# Editing a minibinder against 2-amino-4-hydroxy-6-hydroxymethyldihydropteridine diphosphokinase

Target sequence: MMSDCAYIGIGSNLGDRIERCQTAIRAISEIAGVAVRRASSLYETAPVPPATGGWFVNGVVLVQAELTPGALLLELQRIERSMGRAAERAQGVDRSIDLDLLLMGSQVVEQPNLILPHPRLHQRRFVLTPLCELDPALRHPVFGVTMQQLLDRVDDSSRVRLLAPAAWCAWSGEDA

Starting binder: MEDIEVAPYAPNLVGIIADERYFIVPKEVFLRLFSEEEAERYLRRKPIRGYRPVKVDGVWTLERR

Predicted structure:
């Protein structure tokens, strides 16, 4: 498998939300065959219905990965479980960390439990905002339009505001 | 007239671009929105006209103008 760039959404709404994101990106950087390239700023966002909890912290991480999309997804799920998410998720409570595979190169994939591009990224302001920070000209491989075009037209009234700019982690800010 | 653009998203999902809205519907739902003639135009990647995007119960779909 040739190496591909992948965009990973990070979200947290429980505990020290920034610390949770820092732990997650460090764990991502330790995956064999994965190199973190850049991270967006962290944003505070209103929950997306049907969720009704407090505001989420969200960001996007750009990696270069020598893994299949399925293999990368399994690693992300391992990180979520390691951070204590699996048992408490079964009860419908707020999560410690949420890791979503958003895009991987121009790949279009449908497998059990994996659809790329993520089927809702174009509808979520909290995903599009940090994606546009990283690369506003990045094209959606199915719709053919840029992330900026998707953001300009997104039907999502959720408020998204900057929470933690550059330097929340080793990969944020400098390559933007 | 506003053309809708239809793209295969995945074997069972269809991507729709209409009036600068971007949404995905199950292929089965998509095929029930259109006549057989309109669905055949989609299969030949020709534009479909006469529809506008609407949001019903939180879900985007198409409505004939």
């Amino acid at each position: 498998m040739m190496s591909d760039c992948a965009y990973i959404g990070i979200g947290s709404n429980l505990g020290d939300r920034i610390e949770r994101c820092q732990t997650a990106i460090r764990a991502i950087s330790e995956i064999a065959g994965v190199a973190v390239r850049r991270a967006s700023s962290l944003y505070e966002t209103a929950p997306v219905p049907p969720a009704t909890g407090g505001w989420f912290v969200n960001g996007v991480v750009l990696v270069q990965a020598e893994l299949t999309p399925g293999a990368l997804l399994l690693e992300l799920q391992r990180i979520e479980r390691s951070m204590g998410r699996a048992a408490e998720r079964a009860q419908g409570v707020d999560r410690s960390i949420d890791l979503d595979l958003l895009l991987m190169g121009s790949q279009v994939v449908e497998q059990p439990n994996l659809i790329l591009p993520h089927p809702r990224l174009h509808q979520r302001r909290f995903v599009l905002t940090p994606l546009c920070e990283l690369d506003p000209a990045l094209r959606h491989p199915v719709f053919g339009v840029t992330m900026q075009q998707l953001l300009d037209r997104v039907d999502d009234s959720s408020r998204v505001r900057l929470l933690a700019p550059a330097a929340w982690c080793a990969w944020s800010g400098e390559d933007a | 007239m506003e053309d809708i653009e239809v793209a295969p998203y995945a074997p069972n999902l269809v991507g729709i671009i209409a009036d600068e809205r971007y949404f995905i519907v199950p292929k089965e739902v998509f095929l029930r929105l259109f006549s057989e003639e309109e669905a055949e135009r989609y299969l030949r990647r020709k534009p479909i006209r006469g529809y506008r995007p609407v949001k019903v119960d939180g879900v985007w779909t198409l409505e004939r103008r």

Every structure and outcome described here comes from computation, and none has been measured.

## 1. Ala10 to Gly and Glu20 to Lys

Problem: The starting binder cannot be placed reliably on the target. What follows from changing its first-strand Ala10 to Gly and its loop residue Glu20 to Lys?

Solution: The mutant is a predicted gain and becomes the incumbent, the design on which further edits are made. Gly10 grazes target Glu110, and Lys20 rests against target Arg153. Two positive side chains are an unlikely pair, so charge offers no easy explanation, and neither edit can be credited alone.

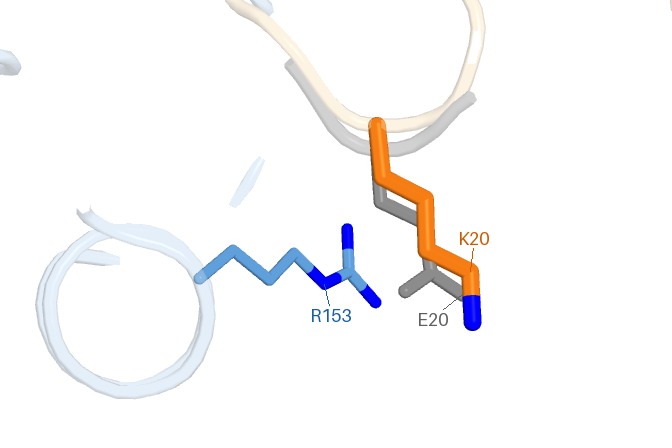
Glu20 to Lys beside target Arg153, with the old side chain gray, the new one orange and the target blue. In every panel, a dashed line is a polar contact in that particular model; the text goes by what most predictions agree on, which may be fewer bonds.

## 2. Leu13 to Tyr

Problem: Leu13, on the binder's second strand, lies against target Glu110 and Ile115 and makes a backbone hydrogen bond to Glu110. How does Leu13 to Tyr fare?

Solution: It is expected to reduce affinity, so the incumbent stays. Tyr13 touches both target residues, and binder Asn12 now meets Glu110, but the backbone bond is gone. The larger ring may push the strand out of position.

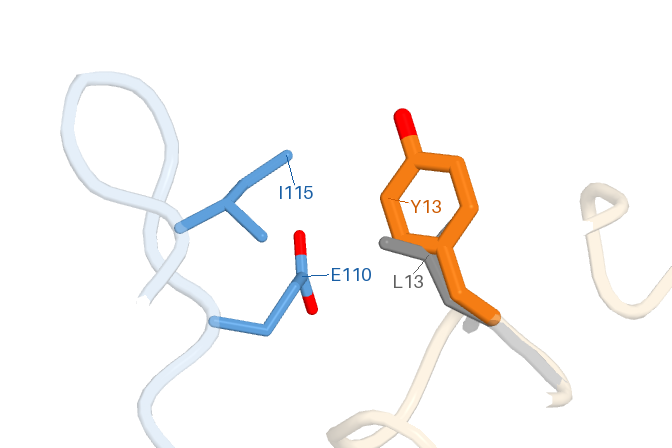
Leu13 to Tyr with target Glu110 and Ile115.

## 3. Pro8 to Ser and Leu13 to Ile

Problem: Binder Pro8, on the first strand, brushes target Val142, while Leu13 meets target Glu110 and Ile115. What do Pro8 to Ser and Leu13 to Ile do together?

Solution: The predicted loss is large, and both edits are dropped. The mutant has no reliable placement. Serine may loosen a backbone that proline restrained, or isoleucine's branch near the backbone may fit poorly; the two effects cannot be separated.

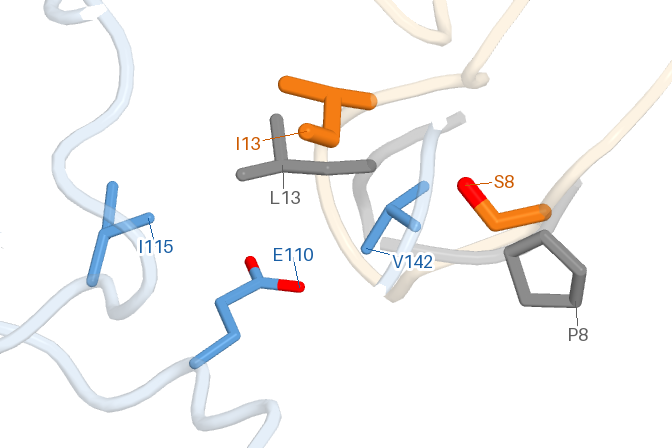
Pro8 to Ser and Leu13 to Ile, overlaid on the earlier pose, with target Glu110, Ile115 and Val142.

## 4. Ile16 to Val

Problem: Ile16, on the binder's second strand, only skims target Phe143. Does Ile16 to Val, which removes one carbon, matter?

Solution: The edit is predicted to boost binding and joins the incumbent. Val16 skims Phe143 as before, so the contacts leave the gain unexplained.

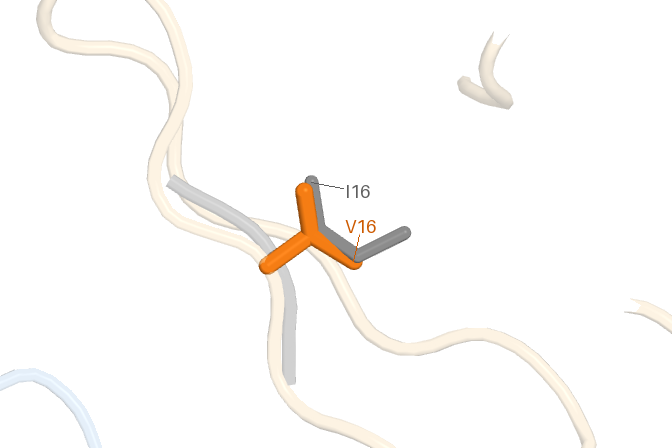
Ile16 to Val, with no target residue near enough to draw.

## 5. Ala7 to Ser and Tyr22 to Phe

Problem: Binder Ala7, on the first strand, grazes target Val142. Tyr22, on the third, lies against target His122, Phe143, Val145, Leu150 and Arg153, with a backbone hydrogen bond to His122 and another hydrogen bond to Arg153. What comes of Ala7 to Ser with Tyr22 to Phe?

Solution: This mutant is expected to be a much weaker binder and is set aside. Ser7 still grazes Val142, and Phe22 keeps everything except the bond to Arg153. Binder Asn12 gains a hydrogen bond to target Glu110, and binder Arg21 a salt bridge to target Asp155. A ring here may need its hydroxyl, although the serine could also be responsible.

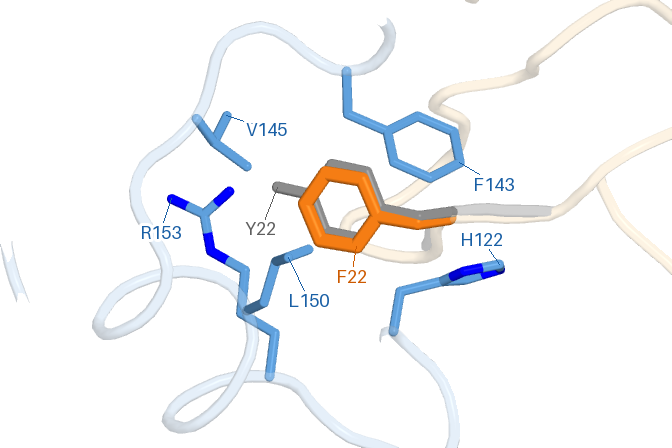
Tyr22 to Phe among target His122, Phe143, Val145, Leu150 and Arg153.

## 6. Leu13 to Phe

Problem: Binder Leu13 still contacts target Ile115 and holds its backbone bond to target Glu110. What does Leu13 to Phe bring?

Solution: It is predicted to destabilize the complex greatly, and leucine stays. Phe13 touches Glu110 but loses Ile115 and the backbone bond, while binder Asn12 gains a hydrogen bond to Glu110. As with tyrosine, a ring seems to displace the backbone.

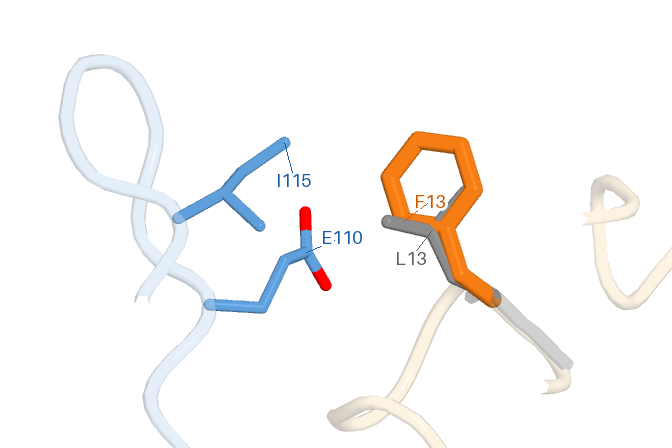
Leu13 to Phe with target Glu110 and Ile115.

## 7. Pro8 to Glu and Phe23 to Glu

Problem: Binder Pro8 lightly touches target Val142, and third-strand Phe23 lightly touches target His122 and Phe143. How does the design respond to Pro8 to Glu and Phe23 to Glu?

Solution: The pair is expected to reduce affinity sharply and is discarded. No dependable binding pose remains. Two new negative charges, replacing a rigid residue and a hydrophobic one, may disturb the binder's own fold, but neither edit is tested alone.

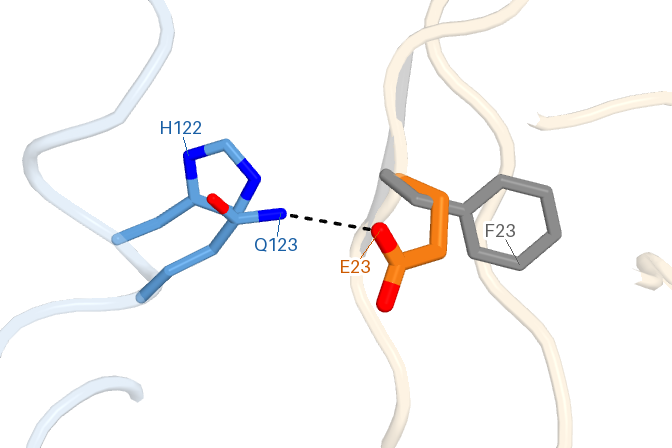
Phe23 to Glu near target His122 and Gln123.

## 8. Leu13 to Tyr, alongside Val16

Problem: The incumbent now carries Val16, with Leu13 still bonded to target Glu110 and touching target Ile115. What does Leu13 to Tyr do in this setting?

Solution: Again there is a predicted loss, and the incumbent stands. Tyr13 touches only Glu110, without the backbone bond. Binder Asn12 gains a hydrogen bond to Glu110, but binder Tyr9 leaves target Phe143, suggesting that the disturbance spreads.

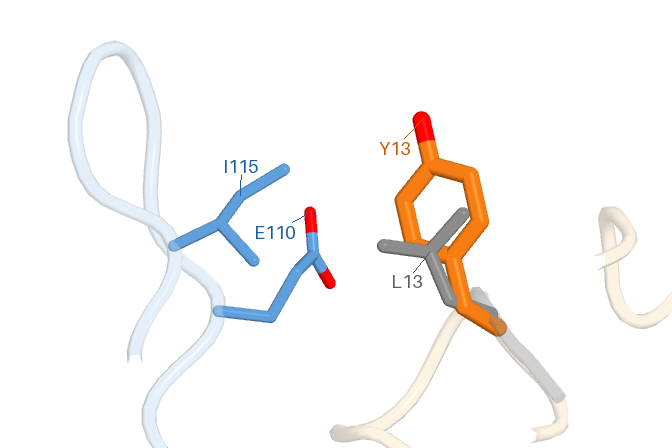
Leu13 to Tyr in the Val16 design, with target Glu110 and Ile115.

## 9. Tyr22 to Trp

Problem: Binder Tyr22 touches the target's hydrophobic Phe143, Val145 and Leu150, and both touches and bonds to its His122 and Arg153. What is the effect of Tyr22 to Trp?

Solution: The edit is predicted to diminish binding severely and is not kept. Trp22 retains the backbone bond but loses the packing against His122 and the hydrogen bond to Arg153. Binder Tyr9 trades target His140 and Phe143 for Val108 and Leu116, so the bulkier ring probably shifts how the binder sits.

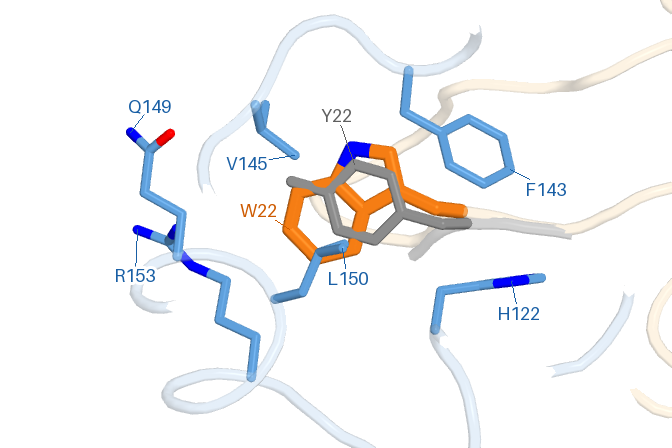
Tyr22 to Trp among target His122, Phe143, Val145, Gln149, Leu150 and Arg153.

## 10. Phe23 to Tyr

Problem: Binder Phe23 makes glancing contact with target His122 and Phe143. What happens when Phe23 to Tyr adds a hydroxyl?

Solution: A weaker binder is expected, so phenylalanine remains. Tyr23 makes the same glancing contacts. Binder Arg21 gains contact with target Asp155 and a hydrogen bond to the backbone of target Arg153, but the charge of binder Lys20 now lies close to that arginine. Repulsion may outweigh the additions.

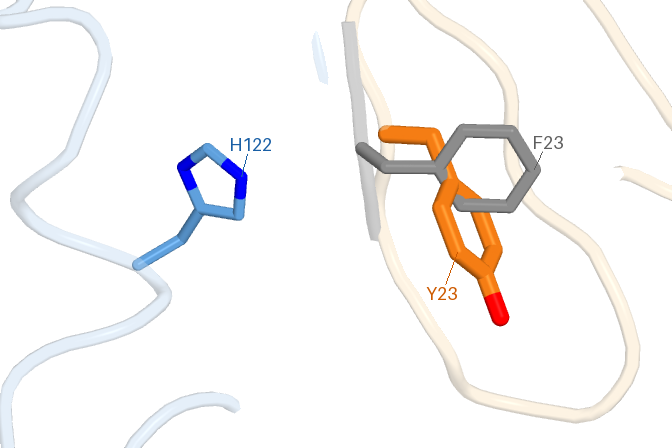
Phe23 to Tyr beside target His122.

## 11. Val16 to Phe

Problem: Binder Val16 scarcely reaches target Phe143. How does the larger side chain of Val16 to Phe fare?

Solution: It brings a large predicted loss, and valine is retained. Phe16 hardly touches Phe143 either, and binder Asn12 gains a hydrogen bond to target Glu110. Binder Tyr9 again moves from target His140 and Phe143 to Val108 and Leu116, which suggests that bulk here also unsettles the interface.

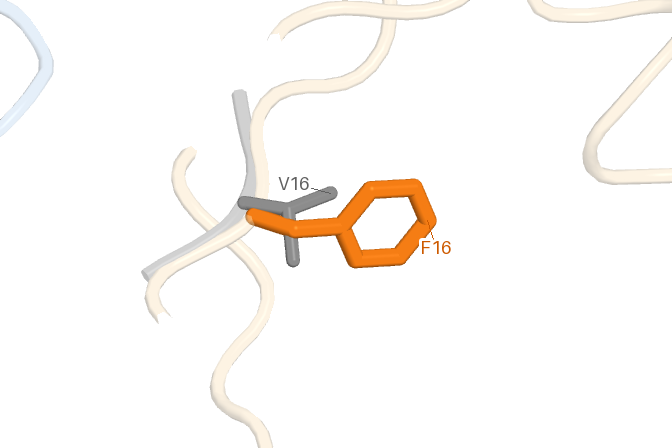
Val16 to Phe, with no target residue within drawing range.

## 12. Tyr22 to Gly

Problem: Binder Tyr22 contacts target His122, Phe143, Val145, Leu150 and Arg153. What results when Tyr22 to Gly removes the side chain?

Solution: The edit is predicted to stabilize the complex, and this mutant becomes the incumbent. Gly22 keeps only the backbone bond to His122. Elsewhere, binder Ile17 meets target Val145, binder Asp19 forms a salt bridge with target Arg153, and binder Lys20 reaches target Gln149. Removing the ring plausibly lets the neighboring strand and loop settle closer, outweighing the contacts given up.

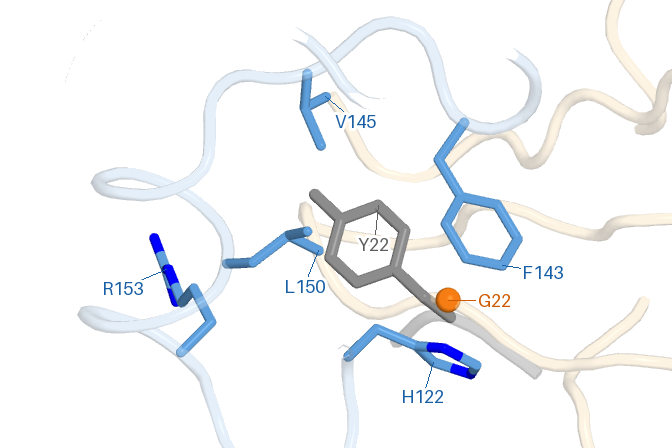
Tyr22 to Gly with target His122, Phe143, Val145, Leu150 and Arg153.

## 13. Tyr42 to Ser

Problem: Tyr42, in the binder's second helix, has no lasting contact with the target. What does Tyr42 to Ser do?

Solution: It is expected to reduce affinity greatly and is rejected. Ser42 makes no steady contact either, yet binder Arg21 stops packing against target Asp155. The tyrosine may support the fold that positions the binding surface.

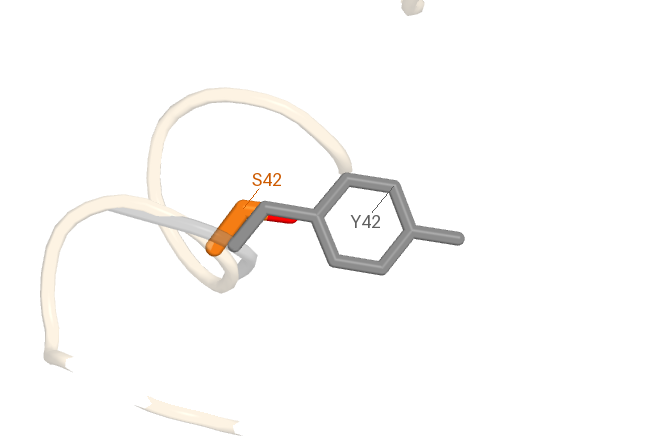
Tyr42 to Ser, with no target residue close enough to show.

## 14. Ala39 to Leu and Arg65 to Ala

Problem: Neither Ala39, in the binder's second helix, nor its terminal Arg65 consistently touches the target. What follows from Ala39 to Leu with Arg65 to Ala?

Solution: The pair is predicted to diminish binding, leaving the incumbent in place. Neither new residue engages the target, but binder Tyr9, Asn12 and Ile17 lose their packing against target Phe143, Glu110 and Val145, respectively. The effect appears indirect and could come from either edit.

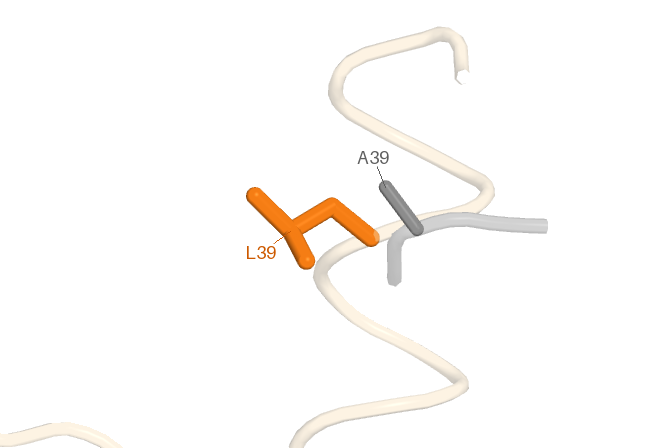
Ala39 to Leu, with no target residue near enough to appear.

## 15. Ile17 to Leu and Arg65 to Ala

Problem: Ile17, on the binder's second strand, rests on target Phe143 and Val145, while binder Arg65 has no steady target partner. How do Ile17 to Leu and Arg65 to Ala fare?

Solution: The result is a predicted loss, and neither edit is kept. Leu17 touches the same residues, so the contacts give no explanation. Arg65 to Ala is shared with the previous mutant, which makes it a suspect, but it is never tested alone.

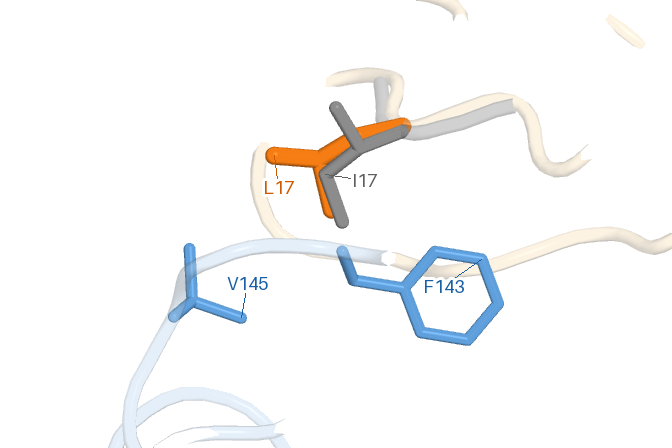
Ile17 to Leu against target Phe143 and Val145.

## 16. Asp19 to Trp

Problem: Asp19, in a binder loop, forms a salt bridge with target Arg153. What comes of Asp19 to Trp?

Solution: The mutant is expected to be a far weaker binder and is dropped. It can no longer be placed with confidence, probably because tryptophan removes the charge pair and crowds the loop.

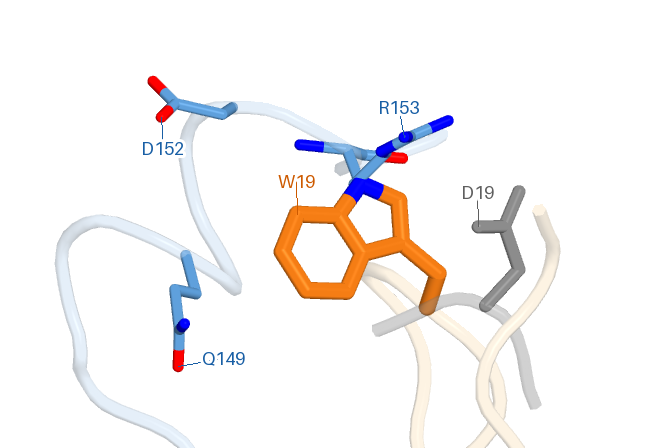
Asp19 to Trp, overlaid on the earlier pose, with target Gln149, Asp152 and Arg153.

## What the predictions favor

The best design is mutant 12, which carries Ala10 to Gly, Ile16 to Val, Glu20 to Lys and Tyr22 to Gly. Its interface is modelled with confidence, and it is expected to be a much stronger binder than the start.

Final binder: MEDIEVAPYGPNLVGVIADKRGFIVPKEVFLRLFSEEEAERYLRRKPIRGYRPVKVDGVWTLERR

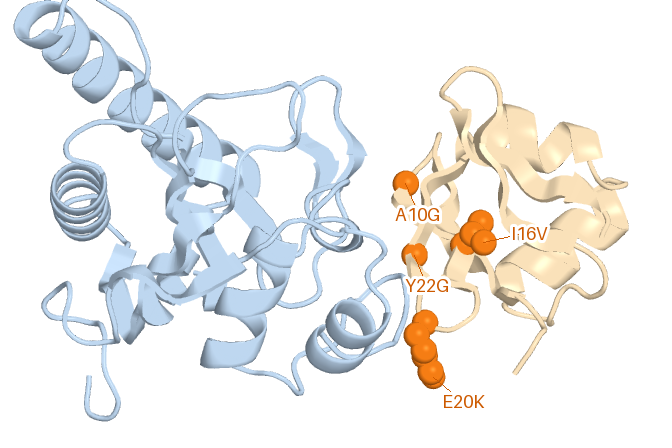
The final complex, with the target pale blue, the binder pale orange and side chains that differ from the start as orange spheres.

The predictions favor backbone hydrogen bonds at two sites: binder Asn12 and Leu13 to target Glu110, and binder Gly22 to target His122. Leucine does best of the residues tried at position 13, and glycine at 22.

Aromatic and aliphatic side chains supply much of the modelled packing. Binder Tyr9 lies among target Ile115, Pro117, His140, Val142 and Phe143 and bonds to the Pro117 backbone. Binder Ile17 covers target Phe143 and Val145, and binder Ile24 meets target Pro119 and His122.

Complementary charges complete the interface, with binder Asp19 pairing with target Arg153 and binder Arg21 with target Asp155. Binder Lys20 lies along target Gln149 and Arg153, and binder Arg45 bonds to the backbone of target Val142.

The predictions disfavor aromatic rings at binder positions 13, 16, 19 and 22. They also favor keeping Phe23 and Tyr42, and possibly Pro8 and Arg65, even though these touch the target little or not at all.